An isoleucine stands midway along a helix of the target, a greasy side chain with charged neighbours on the turns above and below it. The target is a DUF5753 domain-containing protein from Frigoribacterium, possibly just one domain of it, and the binder is a nanobody, numbered sequentially along its chain. All structures and outcomes here are computed rather than measured, so real binding may differ.

Target: MSSMESLESQVRALGLGHLNYVIGDPEASKPYALVIAKKAEIWTTFFVDERGLVEEQSVRTYGDQEAASADFIRLLRNMARIAEIDAELAARRRAAGQS

Starting nanobody: QVQLVESGGGLVQPGGSLRLSCAASGSTFNPNIMGWYRQAPGKQRELVAHIATFGNTNYADSVKGRFTISRDNAKNTVYLQMNSLKPEDTAVYYCNEYTLKEVDDDDDLVIDYDSWGQGTQVTVSS

Predicted complex (target, then binder):
């Protein structure tokens, strides 16, 4: 198995496989996706905006695939955590409105 | 600190459309949740829509299918497209941002601070 196939398996094993990500396509244009890929021999992560364009301020580079993969997983966990925070905010607003 | 400036409010007839904009000044790309709340006279402020850095959206049930939130991260701007407007949508609409930060000990995110605009009036009347 390629190391990209191993990363995909690890993401799924962590319960993160439903998140919006792309592994291995440096030209990915899927809106709102987190991407990990090798660009010009440099391991890179970046976020794709609503228009399908790279969010340039999100671009990170890494010395090797292991570092990129570890950070990619951390960023995926952040995506899941943001959804939880948003749900908590909705619950707080309803509670404040009732008290 | 971040300053939020709303625009796009106004008077519109039932069934009409408006597009609200909210620009954040001085911010860099950080995890956040931006959105719109509204407050009608004598009522409490309520969520209309949120959009997170990674595109997750949350809408109040009363606006689903009629309102669409979107963001342009390069301009630090969030938009609310409001279609099929009804008199009950009349309110002051407030832009807001919850800025998030990582906490070291759990690889977790928490709210760092929140910011609010001064509001823009939307009036839907025949």
């Amino acid at each position: 198995m390629s190391s990209m196939e191993s990363l995909e398996s690890q993401v799924r094993a962590l319960g993160l496989g439903h998140l919006n990500y792309v592994i291995g396509d440096p030209e990915a244009s899927k809106p709102y996706a987190l991407v990990i890929a090798k660009k010009a021999e440099i391991w890179t992560t970046f976020f794709v905006d609503e228009r399908g364009l790279v969010e340039e301020q999100s671009v990170r580079t890494y010395g090797d695939q292991e570092a990129a993969s570890a950070d990619f997983i951390r960023l995926l966990r952040n995506m899941a955590r943001i959804a939880e925070i948003d749900a908590e905010l909705a619950a707080r607003r309803r509670a404040a409105g009732q008290s | 600190q971040v300053q939020l400036v709303e625009s796009g409010g106004g008077l519109v007839q039932p069934g009409g459309s408006l597009r609200l904009s909210c620009a954040a000044s001085g911010s860099t790309f950080n995890p956040n949740i931006m959105g719109w709340y509204r407050q009608a006279p004598g009522k409490q402020r309520e969520l209309v829509a949120h959009i997170a850095t990674f595109g997750n959206t949350n809408y109040a049930d009363s606006v689903k299918g009629r309102f669409t939130i979107s963001r342009d991260n390069a301009k630090n701007t969030v938009y609310l497209q409001m279609n099929s407007l009804k008199p009950e949508d009349t309110a002051v609409y407030y832009c807001n941002e919850y800025t998030l930060k990582e906490v070291d000990d759990d690889d977790d995110l928490v709210i760092d601070y929140d910011s609010w605009g001064q509001g823009t009036q939307v009036t839907v009347s025949s």

That isoleucine is the target's I82. Each mutant carries two edits to the nanobody and is compared with the baseline, the best design so far.

## N58Q and Y98K

What follows from N58Q in CDR2 and Y98K in CDR3? Predicted affinity holds about level, and the baseline stays. Q58 gives up a hydrogen bond to the target's D86 but reaches A90. K98 lies against L89 as the tyrosine did, though it brings positive charge near the target's R93.

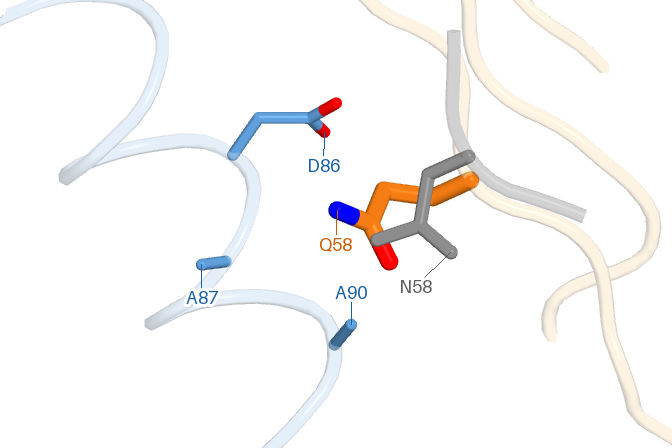
N58Q beside target D86, A87 and A90, with the old side chain gray, the new one orange and the target's residues blue. These views use one predicted model apiece and draw its polar contacts as dashes; only those that persist from model to model count as bonds in the text.

## N58Y and L109P

And with N58Y, plus L109P in CDR3? Computed binding goes down sharply, with no reliable placement of the nanobody. L109 ordinarily rests against the target's N78, R81 and I82, and its backbone hydrogen-bonds to R81. Proline lacks an amide hydrogen and constrains the loop, a plausible cause, though N58Y may contribute.

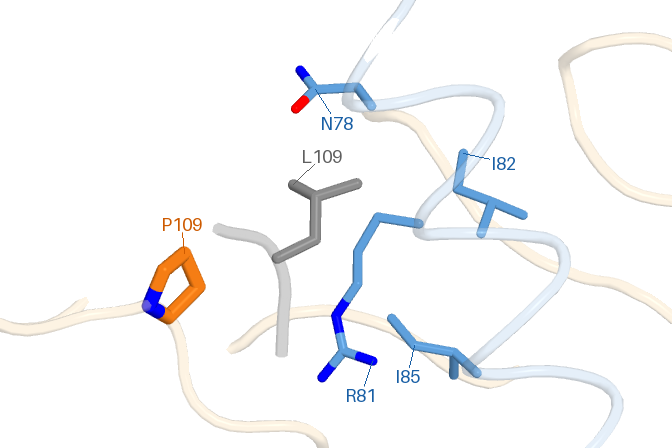
L109P, laid onto the earlier pose, near target N78, R81, I82 and I85.

## E102D and D108Y

How does CDR3 take E102D with D108Y? Predicted affinity hardly moves, so neither is kept. The shorter D102 loses a salt bridge to the target's R74 and a hydrogen bond to N78. Y108 trades its salt bridge with R81 for packing and a hydrogen bond, which may compensate.

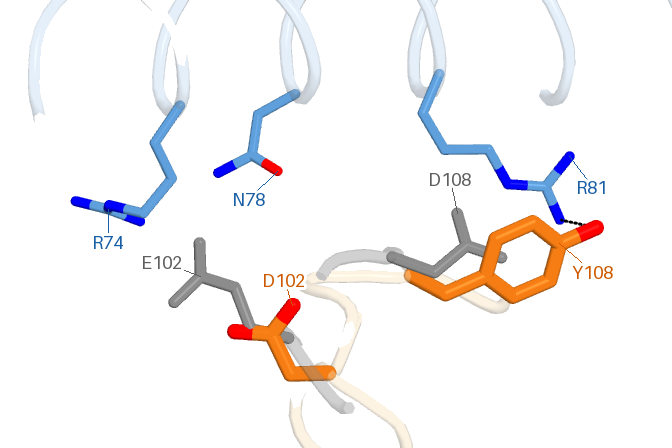
D108Y and E102D with target R74, N78 and R81.

## F54L and Y98W

What about F54L in CDR2 alongside Y98W? Computed binding goes down, and the complex becomes uncertain. In the baseline, F54 nestles among the target's F47, M79 and I82, while Y98 meets L89. Leucine may underfill the first spot, or tryptophan crowd the second.

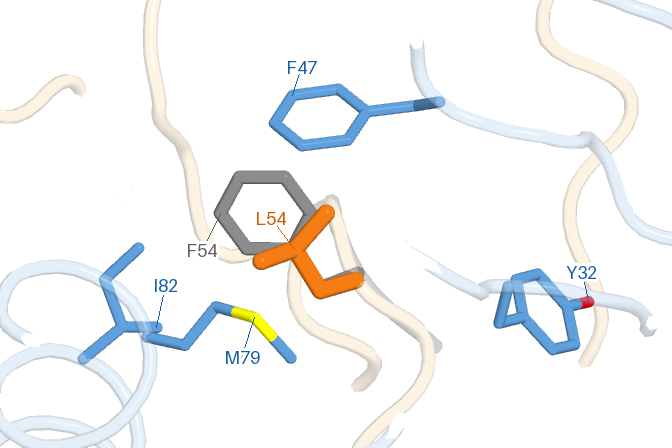
F54L with target Y32, F47, M79 and I82.

## H50L and A52S

Where do H50L and A52S, both in CDR2, lead? Predicted affinity rises, and this mutant becomes the baseline. L50 loses the histidine's hydrogen bond to the target's D86 but still lies against D86 and L89. S52 settles onto I82, which alanine only grazed. A closer fit may outweigh the lost bond.

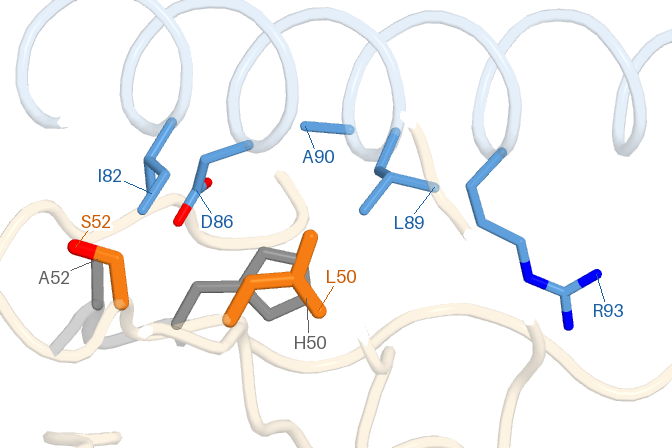
H50L and A52S with target I82, D86, L89, A90 and R93.

## E102H and L109P

What happens when E102H accompanies L109P? Predicted affinity falls steeply. H102 holds neither R74 nor N78 of the target, and P109 touches R81 without the backbone hydrogen bond. The nanobody's D107 also loses its salt bridge to R77. Since E102D shed the same contacts as E102H in a mutant that held level, proline is the likelier culprit.

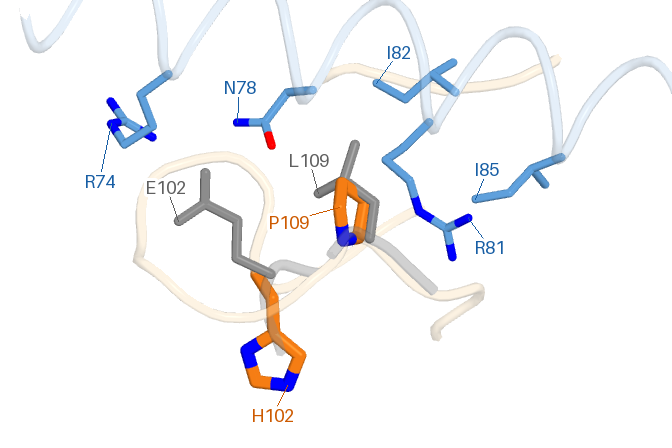
L109P and E102H with target R74, N78, R81, I82 and I85.

## F54L and V110S

Suppose F54L is paired with V110S in CDR3? Computed binding goes down a long way. L54 leaves the target's F47 and lies against M79, I82 and A83, while S110 loses the valine's faint touch on I85. The nanobody shifts, breaking the backbone hydrogen bond from its F29 to the target's Q57. Perhaps the ring at 54 helps set the pose.

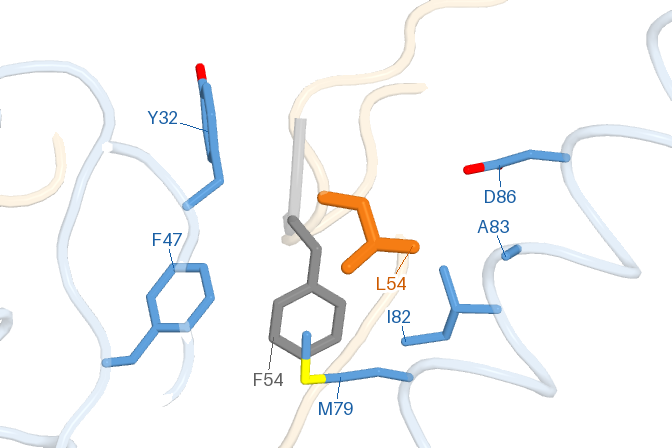
F54L with target Y32, F47, M79, I82, A83 and D86.

## F29S and L109P

How does F29S in CDR1 fare with L109P? Predicted affinity falls far, and no dependable pose emerges. The baseline's F29 spreads over the target's F47, E55, Q57 and S58, a surface serine is too small to cover. With proline also present, its share of the loss is unknown.

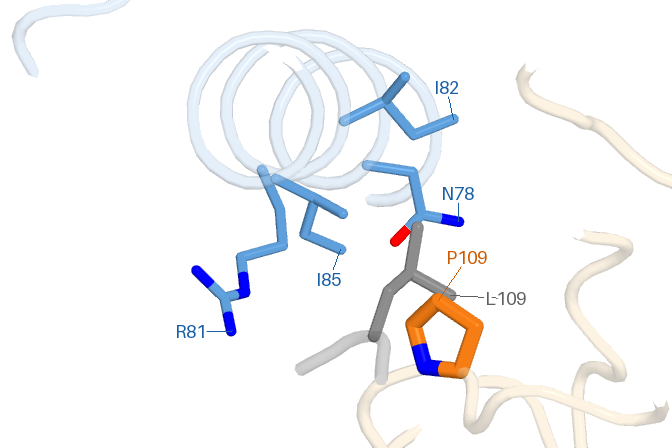
L109P, laid onto the earlier pose, beside target N78, R81, I82 and I85.

## I33L and D107N

Do I33L in CDR1 and D107N in CDR3 make a difference? Computed binding goes down. L33 keeps the target's I82, I85 and D86 but no longer reaches L89, and uncharged N107 forfeits the salt bridge to R77. Either the altered branching or the missing charge could be responsible.

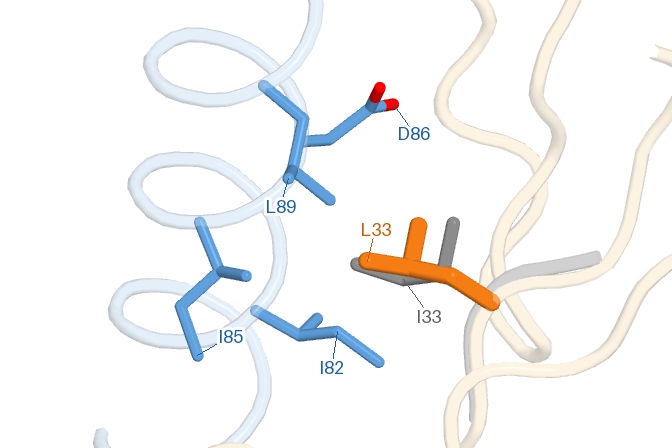
I33L with target I82, I85, D86 and L89.

## T53I and D114V

What comes of T53I in CDR2 and D114V in CDR3? Predicted affinity rises, and both edits join the baseline. Their own contacts explain little: I53 only brushes the target's F47 and I82, and position 114 has no steady partner before or after. The effect may be indirect, since framework Y37 now meets the target's R94 and A95, and framework Q44 hydrogen-bonds to R94.

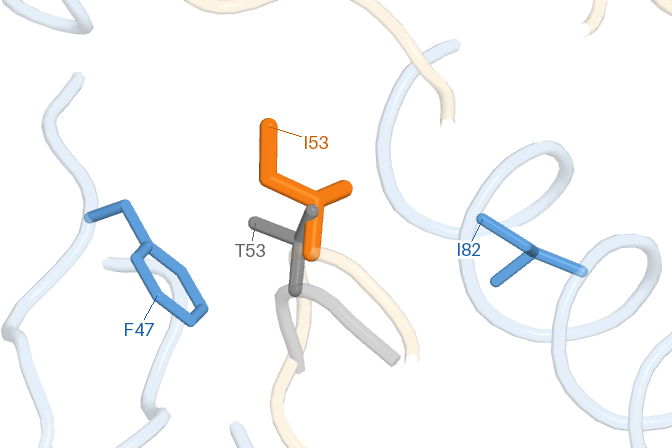
T53I with target F47 and I82.

## I53H and D108K

What if I53H comes with the charge reversal D108K? Computed binding is essentially unchanged, and the baseline stands. H53 sits against the target's F47 and hydrogen-bonds to E55, while K108 loses the salt bridge to R81, as expected between like charges. Gain and loss may cancel.

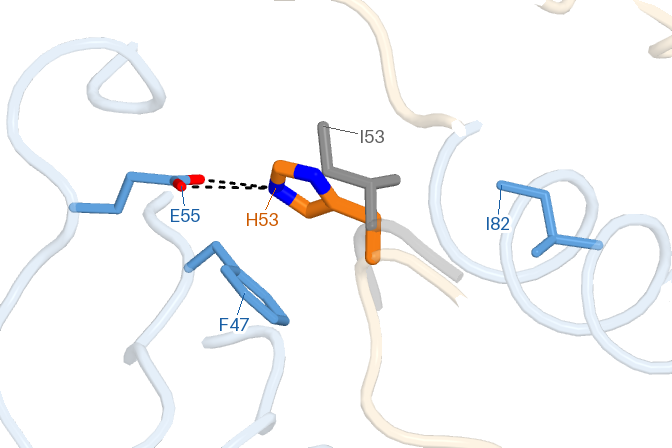
I53H with target F47, E55 and I82.

## P31M and T57K

How about P31M in CDR1 with T57K in CDR2? Computed binding goes up, and both are carried forward. M31 skims the target's L75 and N78 as well as I82, and K57 skims Y32 and E50 as well as D86. Such light contacts leave the cause unclear. Elsewhere, the nanobody's Y98 gains a hydrogen bond to the backbone of A96, and its D72 no longer sits close to the like-charged E50.

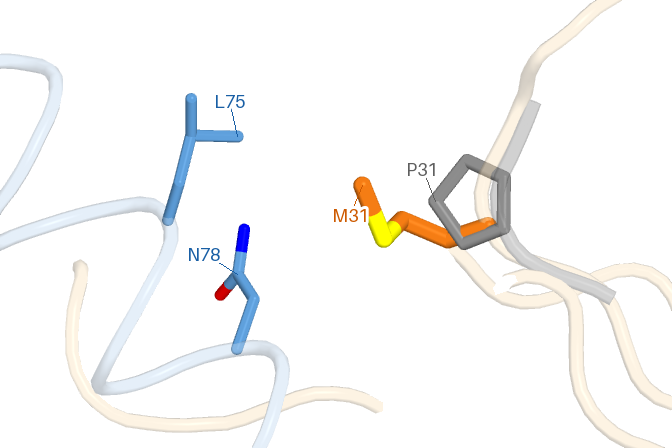
P31M with target L75 and N78.

## F54I and D108E

What do F54I and D108E do? Predicted affinity falls heavily. I54 keeps the target's F47 and M79 and gains S58 and L75, but lets go of I82. E108 loses the R81 salt bridge and only grazes R77. Earlier mutants lost that bridge and held level, so suspicion rests on position 54, where neither leucine nor isoleucine has spanned from F47 to I82.

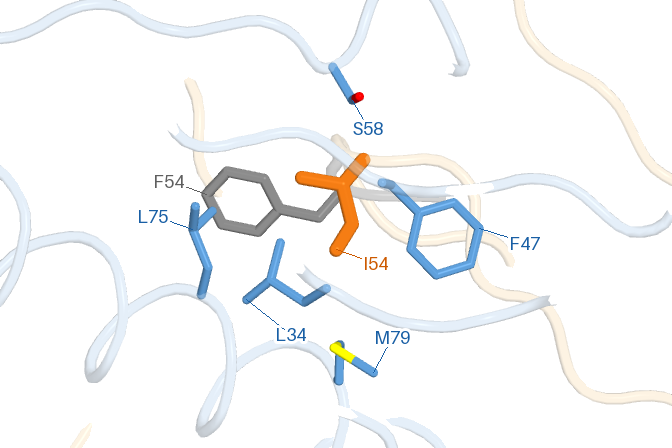
F54I, with the old binder laid onto the new pose, near target L34, F47, S58, L75 and M79.

## F29L and S52I

And F29L together with S52I? Computed binding goes down markedly. L29 retains only the target's Q57, without the backbone hydrogen bond. The bulkier I52 reaches beyond I82 to A83 and D86, while the nanobody's D107 parts from R77. The missing ring may cost contact, or isoleucine may wedge the partners apart.

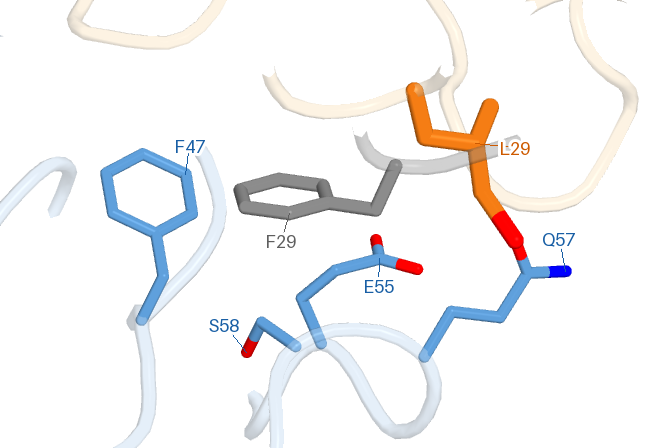
F29L with target F47, E55, Q57 and S58.

## F54L and L109D

What does F54L bring when combined with L109D? Predicted affinity falls a great deal, and the nanobody has no trustworthy placement. Both original side chains lie against the target's I82. Aspartate might seem a partner for R81, but it would probably put charge against that greasy surface. The two effects cannot be separated.

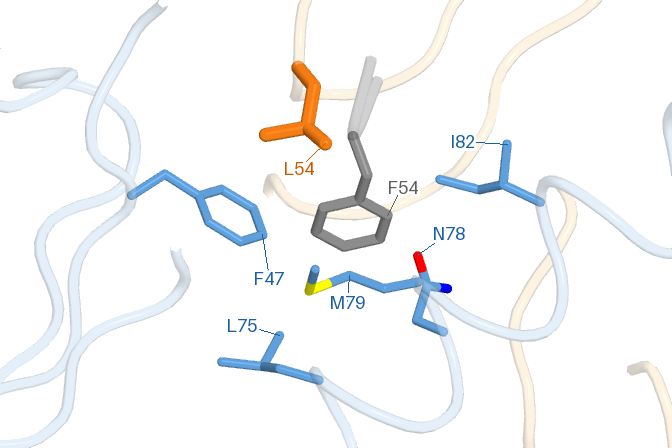
F54L with target F47, L75, N78, M79 and I82.

## L50F and N56K

How does CDR2 respond to L50F and N56K? Computed binding goes down substantially. F50 meets the same target residues as leucine, D86, L89 and A90, while K56 leaves A83 and merely brushes D86. The framework's Q44 and L47 lose their hydrogen bonds to the target's R94 and R93, so the larger ring may be pushing that region away.

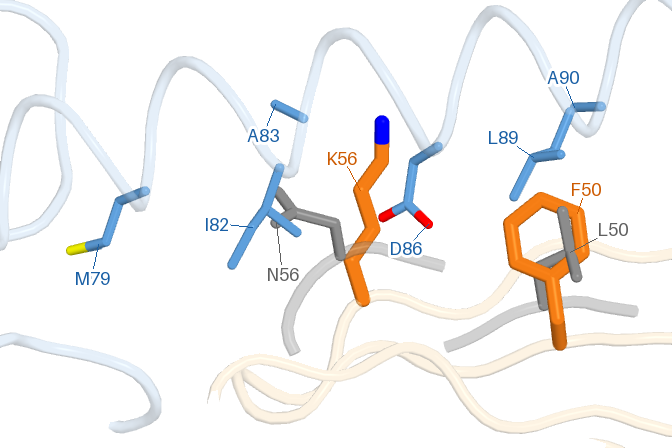
L50F and N56K with target M79, I82, A83, D86, L89 and A90.

## What the target wants

The best design carries P31M, H50L, A52S, T53I, T57K and D114V. Its predicted affinity is far above the start's, and its modelled interface is confident.

Final nanobody: QVQLVESGGGLVQPGGSLRLSCAASGSTFNMNIMGWYRQAPGKQRELVALISIFGNKNYADSVKGRFTISRDNAKNTVYLQMNSLKPEDTAVYYCNEYTLKEVDDDDDLVIDYVSWGQGTQVTVSS

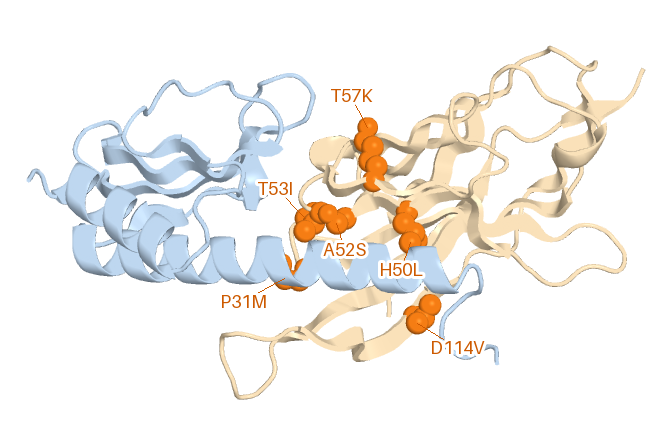
The whole final complex, with the target pale blue, the binder pale orange and side chains that differ from the start as orange spheres.

The predictions favor a largely hydrophobic grip around the target's I82, made by the nanobody's I33, F54, L100 and L109, with a small residue such as serine at 52. They favor phenylalanine at both 29 and 54, against the target's F47, and leucine at 50, against L89. Farther along, the nanobody's Y37, Q44, L47 and Y98 hold the target's stretch from R93 to A96.

Acidic E102, D107 and D108 face the target's R74, R77 and R81, although 102 and 108 appear to tolerate change. The predictions weigh against smaller side chains at 29 or 54, proline or aspartate at 109, and extra bulk at 50 or 52. Because the edits come in pairs, each preference remains an inference, best supported at 54 and 109, where losses recur with different partners.